Designing an antibody against an integrase DNA-binding domain

A proline, set between a lysine and an arginine, marks the loop at the heart of this site. The target is an integrase DNA-binding domain-containing protein from Xanthomonadaceae, and the binder is an antibody Fv. All structures and outcomes here are computational predictions, not measurements.

Target: MLTDTKLRSLKPRASVYRMADCTGLAIEVRPTGSKQWRCRYRFAGKANMAALGEYPSMSLQQARAERDRLRALLKGG

Starting design: VH: EVQLVESGGDLVKPGGSLKLSCAASGFTFSSYAMSWVRQTPDKRLEWVATIFQKGDYIYYPDSVKGRFTISRDNAKNTLYLQMSSLKSEDSAMYYCARGKSEDGSPPAYWGQGTLVTVSA VL: DIVMTQSPSSLTVTAGEKVTMSCTSSQSLLDRYYGRNYLTWYQQKPGQPPKVLIYWASTRESGVPDRFTGSGSGTDFTLTISSVQAEDLAVYYCQNDGDELLTFGGGTKLELK

In silico complex, binder last:
Amino acid sequence: MLTDTKLRSLKPRASVYRMADCTGLAIEVRPTGSKQWRCRYRFAGKANMAALGEYPSMSLQQARAERDRLRALLKGG
Amino acid sequence: EVQLVESGGDLVKPGGSLKLSCAASGFTFSSYAMSWVRQTPDKRLEWVATIFQKGDYIYYPDSVKGRFTISRDNAKNTLYLQMSSLKSEDSAMYYCARGKSEDGSPPAYWGQGTLVTVSA
Amino acid sequence: DIVMTQSPSSLTVTAGEKVTMSCTSSQSLLDRYYGRNYLTWYQQKPGQPPKVLIYWASTRESGVPDRFTGSGSGTDFTLTISSVQAEDLAVYYCQNDGDELLTFGGGTKLELK
């Protein structure tokens, strides 16, 4: 879904927005221009969101790996 | 305490050029995205341009893209709009506007405007 | 571009009456992640610039009286004035602020009889 080309092209807007990758991972673009990795997950029947790190210091590959680690931990209880 | 004072509005002929200025005070100018919004004689509001804090991100609608250039001088606390190839439909009151917060939200603080009239 | 449509274009009411006006967007303004709608209502009194009345569809700006209520979500939004007062004579605009291109509705003019 996301690529490095797409990530580099994302510009801030007047309000915060997100672009989805897959499996709960998204990049959040803040009006300041900050790009932050977010991951949606469910815990105890409730939807939650985790902040994983900031792009580009955390790469797309690293963000996908962190999402997978988080989801594995929650599944194993 | 937030103050925005527009200037440079004038009567111009079609095809002409004009540069608007907006002097900002009462806040840290470099911390906010700034916009120009115009109000046409029929009272319709139309967003014209936005420039982000460092001048590195700029948006225009298609109606003015290629003809208008928004810029800012953060050292002088001043926002600019360079208009060229002016048309009669560009006649409007031009407002300078600051976003509500440093982390975005709508144009919240507006100046009193400067009038641009494009007429043969 | 997200098209913003307001209705009615004008209203004439008696002071003390309840007023409701509508704003619709051609695309959803809902941020499902934060549960926010990026829709702003402005009030413009004669001879003045527009002033933010309500942001995020339902949050009153500081100093705005309780008689002003914003509601709705997604594509359909409403501004309600529970008991109109003389100082409410104005044009009311809604605005999309969730897209890269900001767009305004055509306005609703409120007149008192």

Numbering is sequential along each chain. H: and L: mark the binder's heavy and light chains, and target residues have no prefix. Initially, CDR-H2 lies along K11, P12 and R13, CDR-H3 reaches A14 and R30, and the light chain covers S15 and the strand residues R18, E28 and M49. Each variant is compared with the parent sequence, the best design so far.

1. H:F52, in CDR-H2, rests against P12 and R13. If we introduce H:F52W, does binding go down? Yes, it is predicted to drop. No reliable pose emerges, so perhaps the larger ring is hard to seat in these surroundings.

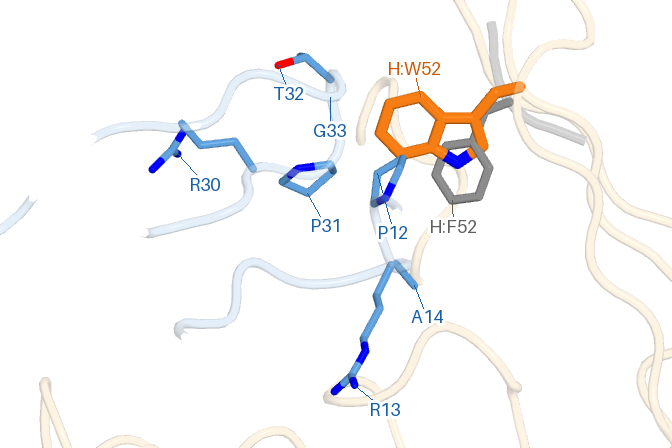
H:F52W near target P12, R13 and P31, overlaid on the parent pose, with the old side chain gray, the new one orange and the target blue. Throughout, dashed lines are the polar contacts of just the one model drawn; the text follows the consensus of the predictions, so the two can differ.

2. H:Q53 in CDR-H2 grazes P31, while L:T59 in CDR-L2 has no stable contact. How does H:Q53A + L:T59K bind compared with the parent sequence? More weakly, the model predicts. The pose is uncertain, and such sparse contacts do not explain the loss.

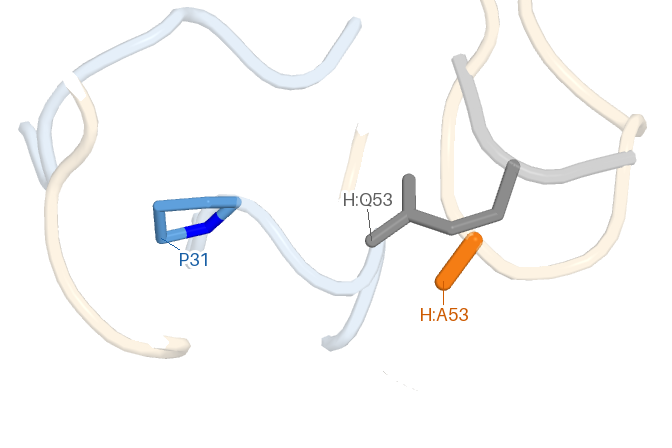
H:Q53A beside target P31.

3. H:F52 lies on P12 and R13, and H:G99 in CDR-H3 makes no lasting contact. Is H:F52W + H:G99M an upgrade? Yes, a predicted upgrade, and it becomes the parent sequence. The tryptophan keeps the packing and hydrogen-bonds to the P31 backbone, which phenylalanine cannot do. The methionine brushes A14. Since tryptophan alone fared worse, methionine seems to help it settle.

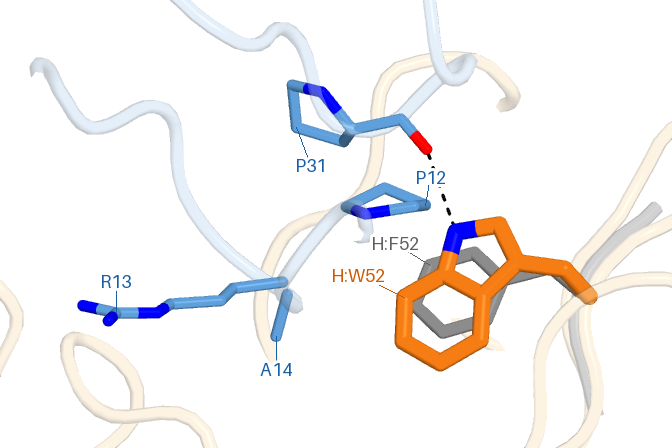
H:F52W with target P12, R13, A14 and P31.

4. L:D97 in CDR-L3 hydrogen-bonds to S15 through its backbone. Does L:D97M lower binding? No, predicted binding goes up, and the replacement is kept. The backbone bond survives while CDR-H3 shifts. H:D103 leaves T32 and its salt bridge with R30 to pack on V16 and bond to its backbone, and H:G104 takes over from H:S105 in bonding to the A14 backbone. Removing a charge with no salt-bridge partner may allow a better fit.

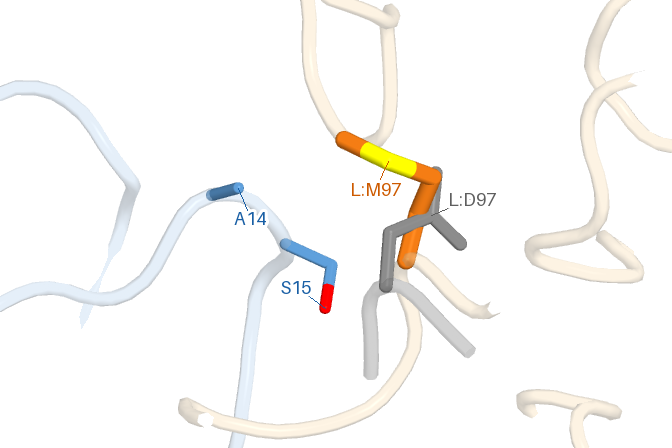
L:D97M near target A14 and S15.

5. H:D56 in CDR-H2 has no steady hold on the target. How does H:D56N compare with the parent sequence? It is predicted to bind about as well and is not adopted. Asparagine makes no contact either, so this charge probably matters little.

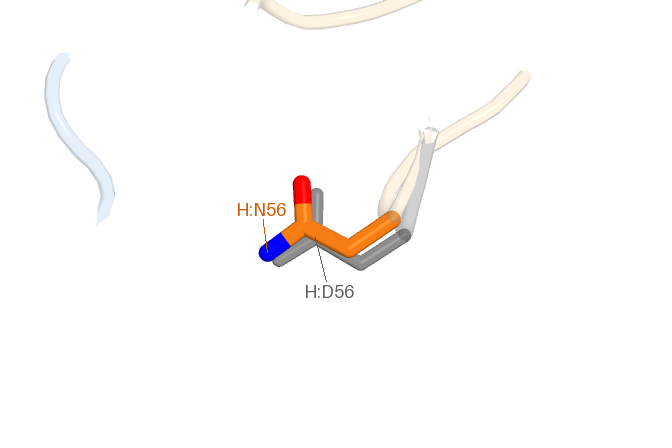
H:D56N, with no target residue close enough to draw.

6. L:Y33 in CDR-L1 packs against R18, R40 and M49 and hydrogen-bonds to R40. Is L:Y33Q an upgrade? No, a large predicted downgrade, without a dependable pose. Glutamine can form hydrogen bonds, but it lacks the flat ring that likely suits these long side chains.

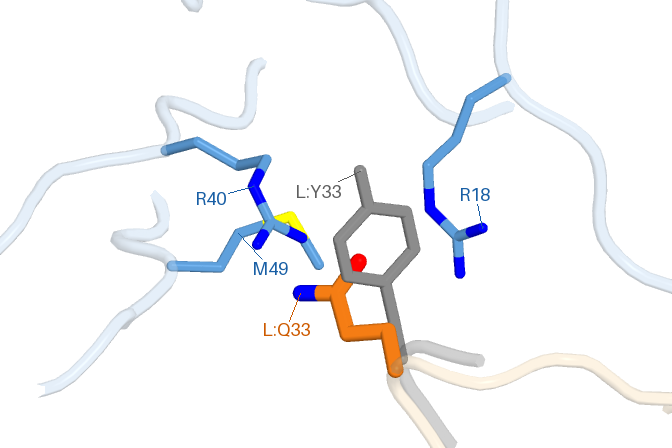
L:Y33Q overlaid on the parent pose, with target R18, R40 and M49.

7. H:D103 holds V16, H:G104 bonds to the A14 backbone, and L:L102 in CDR-L3 skims A14. Does binding go down with H:D103L + H:G104S + L:L102F? Yes, it falls steeply in the prediction, and no pose is convincing. Leucine has no polar side chain to offer V16, and the other replacements may crowd A14, but their effects cannot be separated.

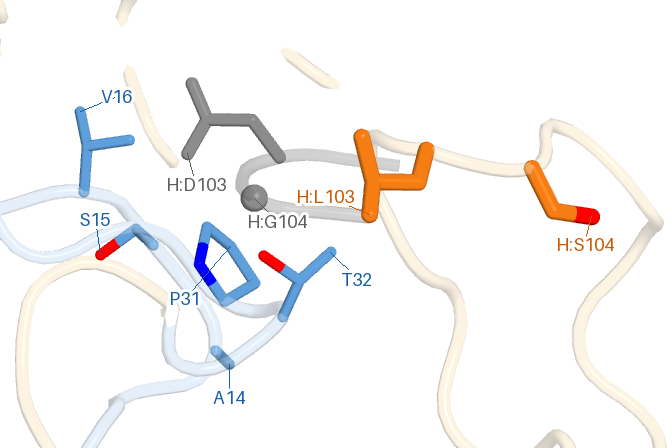
H:D103L + H:G104S overlaid on the parent pose, with target A14, S15 and V16.

8. In CDR-H2, H:Y57 and H:Y59 pack against K11 and P12, and H:Y59 also touches R13 and bonds to the P12 backbone. H:D103 holds V16. How does H:Y57W + H:Y59R + H:D103G compare? It is expected to bind far more weakly, with no settled pose. Arginine could be repelled by K11 and R13, although the bulkier ring or the missing aspartate could matter as much.

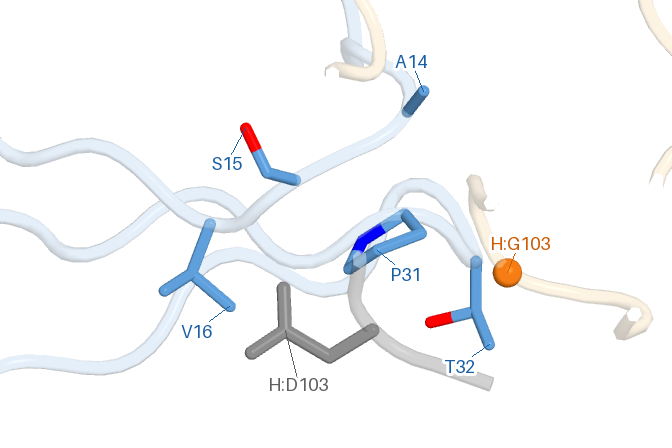
H:D103G overlaid on the parent pose, with target A14, S15 and V16.

9. H:W52 packs on P12 and R13 and bonds to P31, H:S105 in CDR-H3 grazes A14, and L:R36 in CDR-L1 has no stable contact. Is H:W52F + H:S105L + L:R36N an upgrade? No, the model gives a large downgrade. Phenylalanine touches P31 without bonding, H:L105 bonds backbone to backbone with A14, and L:N36 stays clear. H:I58 loses its backbone bond to K11, and H:D103 releases V16. New light-chain contacts with A14, V16 and R18 apparently fail to compensate.

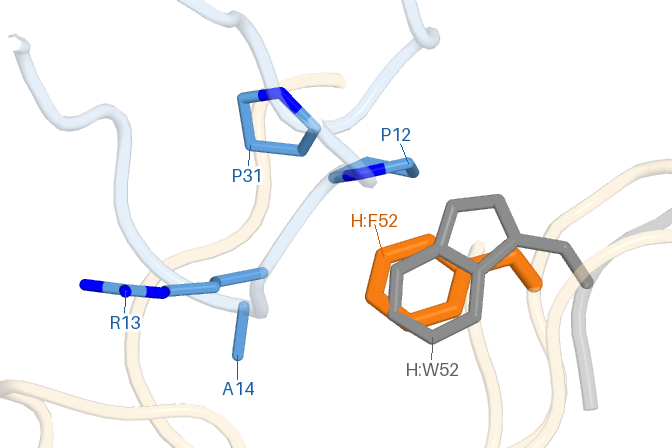
H:W52F with target P12, R13, A14 and P31.

10. H:G104 bonds to the A14 backbone, and L:Y33 lies against R18, R40 and M49. Does H:G104R + L:Y33F reduce binding? Yes, predicted binding drops sharply, and the pose is unresolved. Phenylalanine keeps the ring but lacks the hydroxyl for bonding to R40, while arginine adds bulk and positive charge near a basic surface. Either could be responsible.

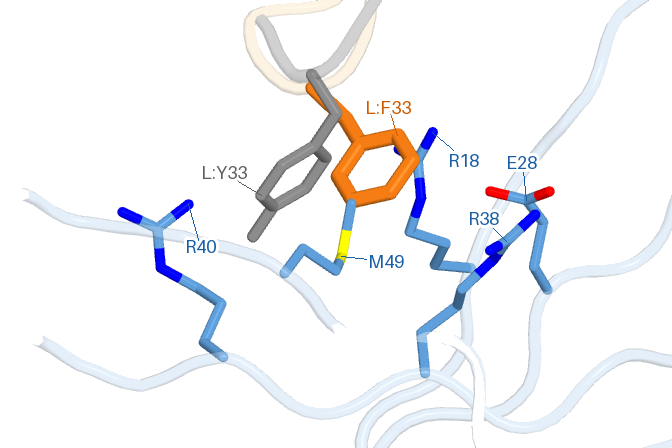
L:Y33F overlaid on the parent pose, with target R18, R40 and M49.

11. H:A33 in CDR-H1, and H:S101 and H:P107 in CDR-H3, make no lasting target contacts. How does H:A33I + H:S101V + H:P107L compare? It is predicted to bind more tightly and becomes the parent sequence. Valine packs against P31 and T32, and H:M99 now rests properly on A14. This nonpolar packing plausibly helps. H:I33 and H:L107 stay off the target but may shape the loops, so the credit belongs to the set.

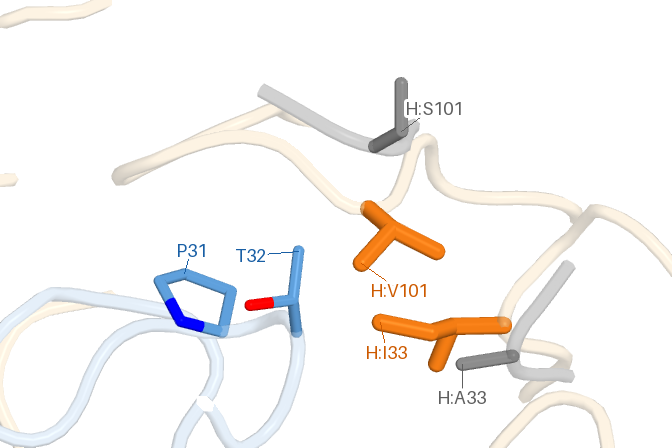
H:S101V + H:A33I near target P31 and T32.

12. H:D56, H:A108 in CDR-H3 and L:E61 in CDR-L2 all lack steady contacts. Is H:D56N + H:A108G + L:E61Y an upgrade? No, more of a predicted sidegrade, and the parent sequence stays. None of the new residues engages the target, which probably explains the indifference.

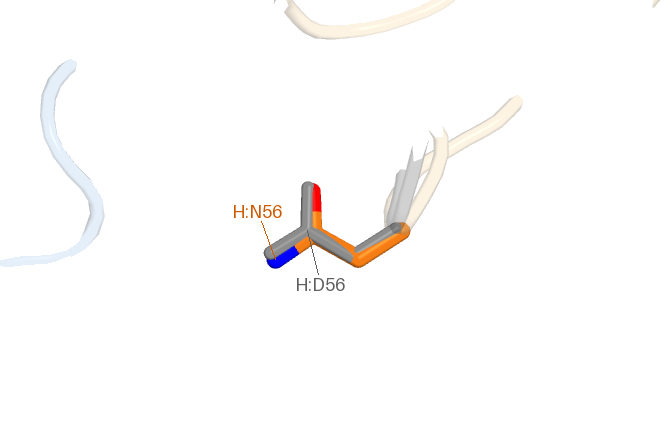
H:D56N, with no target residue within drawing range.

13. H:M99 rests on A14. If we introduce H:M99W, does binding go down? Yes, the model predicts a drop. Tryptophan still touches A14, but H:V101 comes away from P31 and T32. The rigid ring may displace a loop that flexible methionine leaves in place.

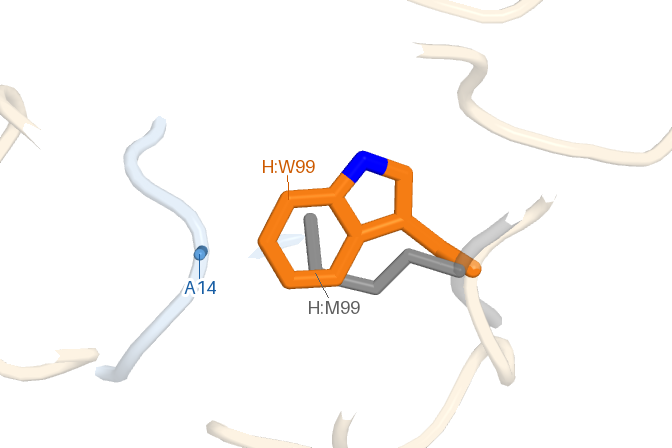
H:M99W beside target A14.

14. H:G104 bonds to A14, and L:Y34 in CDR-L1 packs against E28 and hydrogen-bonds to it. How does H:G104M + L:Y34H compare? Its predicted binding is much weaker, with no trustworthy pose. The shorter histidine may not reach E28, or methionine may disturb a loop shape that glycine permits.

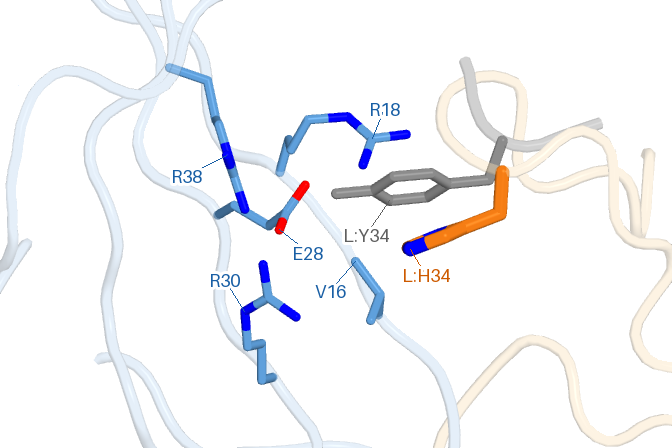
L:Y34H overlaid on the parent pose, with target R18, E28 and R30.

15. H:D56 still has no stable contact. Is H:D56N alone an upgrade on the present parent sequence? No, it is a predicted sidegrade and is left out. Asparagine again stays off the target, suggesting that either residue serves.

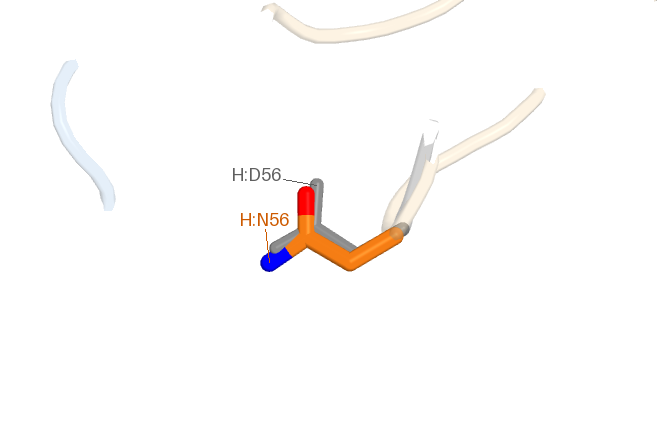
H:D56N, with no target residue near enough to show.

16. L:D31 in CDR-L1 forms a salt bridge with R18. Does L:D31F lower binding? Yes, heavily in the prediction, and no reliable pose remains. Although rings can stack on arginine, this position seems to need the small, negatively charged partner.

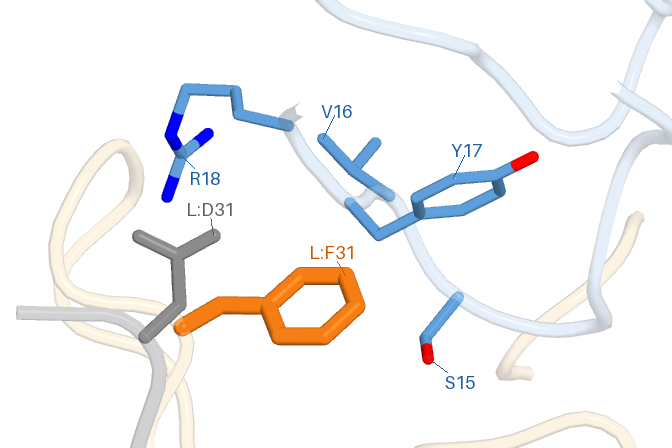
L:D31F overlaid on the parent pose, with target V16, Y17 and R18.

17. H:W52 touches P12, R13 and P31, H:M99 covers A14, and H:V101 covers P31 and T32. How does H:W52F + H:M99A + H:V101S compare? It is expected to bind far more weakly. Phenylalanine packs without the P31 bond, and both smaller residues lose contact. H:I58 releases K11, and H:D103 returns from V16 to R30. New bonds from H:S105 to A14 and L:Y38 to V16 seem a poor exchange for these losses.

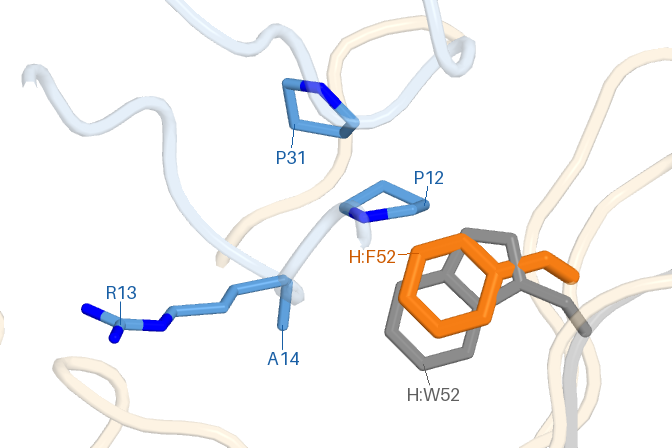
H:W52F among target P12, R13, A14 and P31.

18. H:W52 packs on P12 and R13 and bonds to P31, while the L:M97 backbone bonds to S15. Is H:W52F + L:M97H an upgrade? No, a predicted downgrade. Histidine adds a side-chain bond to S15, H:D103 pairs with R30, and L:Y34 meets R18. However, the P31 bond, the H:I58 bond to K11 and the H:V101 packing disappear. The K11 bond is lost in every variant carrying H:W52F, hinting that tryptophan steadies CDR-H2.

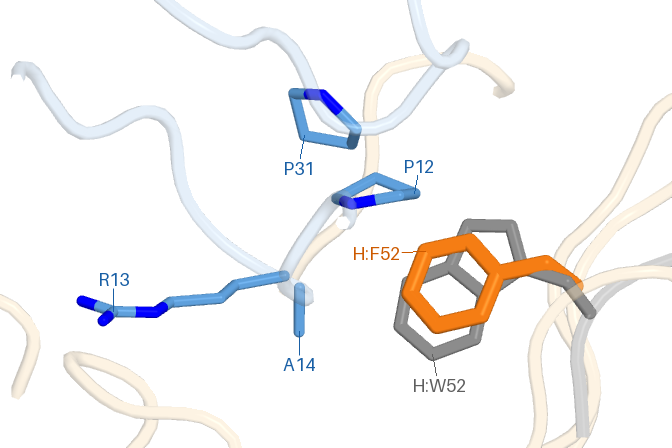
H:W52F beside target P12, R13 and P31.

The best design is variant 11, which carries H:A33I + H:F52W + H:G99M + H:S101V + H:P107L + L:D97M. It is predicted to bind far better than the starting design, with a confidently modelled interface.

Final design: VH: EVQLVESGGDLVKPGGSLKLSCAASGFTFSSYIMSWVRQTPDKRLEWVATIWQKGDYIYYPDSVKGRFTISRDNAKNTLYLQMSSLKSEDSAMYYCARMKVEDGSPLAYWGQGTLVTVSA VL: DIVMTQSPSSLTVTAGEKVTMSCTSSQSLLDRYYGRNYLTWYQQKPGQPPKVLIYWASTRESGVPDRFTGSGSGTDFTLTISSVQAEDLAVYYCQNMGDELLTFGGGTKLELK

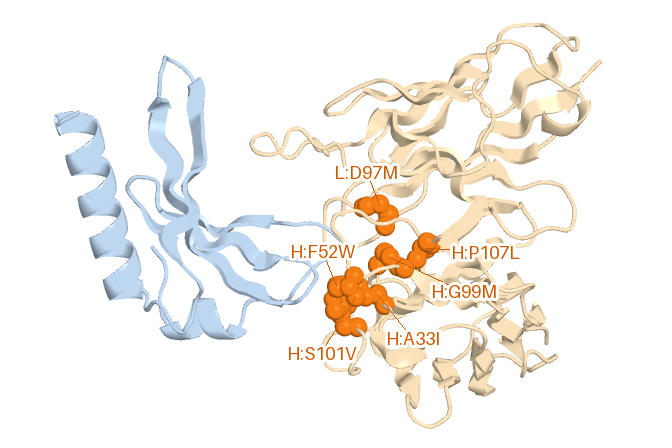
The whole final complex, with the target pale blue, the binder pale orange and side chains that differ from the start as orange spheres.

The predictions favor a binder that follows the loop from K11 to V16 with packing and backbone hydrogen bonds. That means tyrosines at H:57 and H:59 over K11 and P12, and tryptophan at H:52 reaching the P31 backbone, provided methionine accompanies it at H:99. Moderately sized nonpolar side chains suit H:99 against A14 and H:101 against P31 and T32. Aspartate at H:103 and glycine at H:104 hold V16 and A14, though they were only replaced in combinations.

On the light chain, the predictions favor aspartate at L:31 opposite R18, tyrosine at L:33 over M49, tyrosine at L:34 bonding to E28, and methionine over aspartate at L:97. L:Y38 against S15 and the L:E100 salt bridge with R13 complete the modelled interface but were never varied. The predictions argue against removing the L:31 charge or the L:33 ring, placing tryptophan at H:99 and, less certainly, enlarging H:104. Replacing H:D56 with asparagine offers no predicted gain.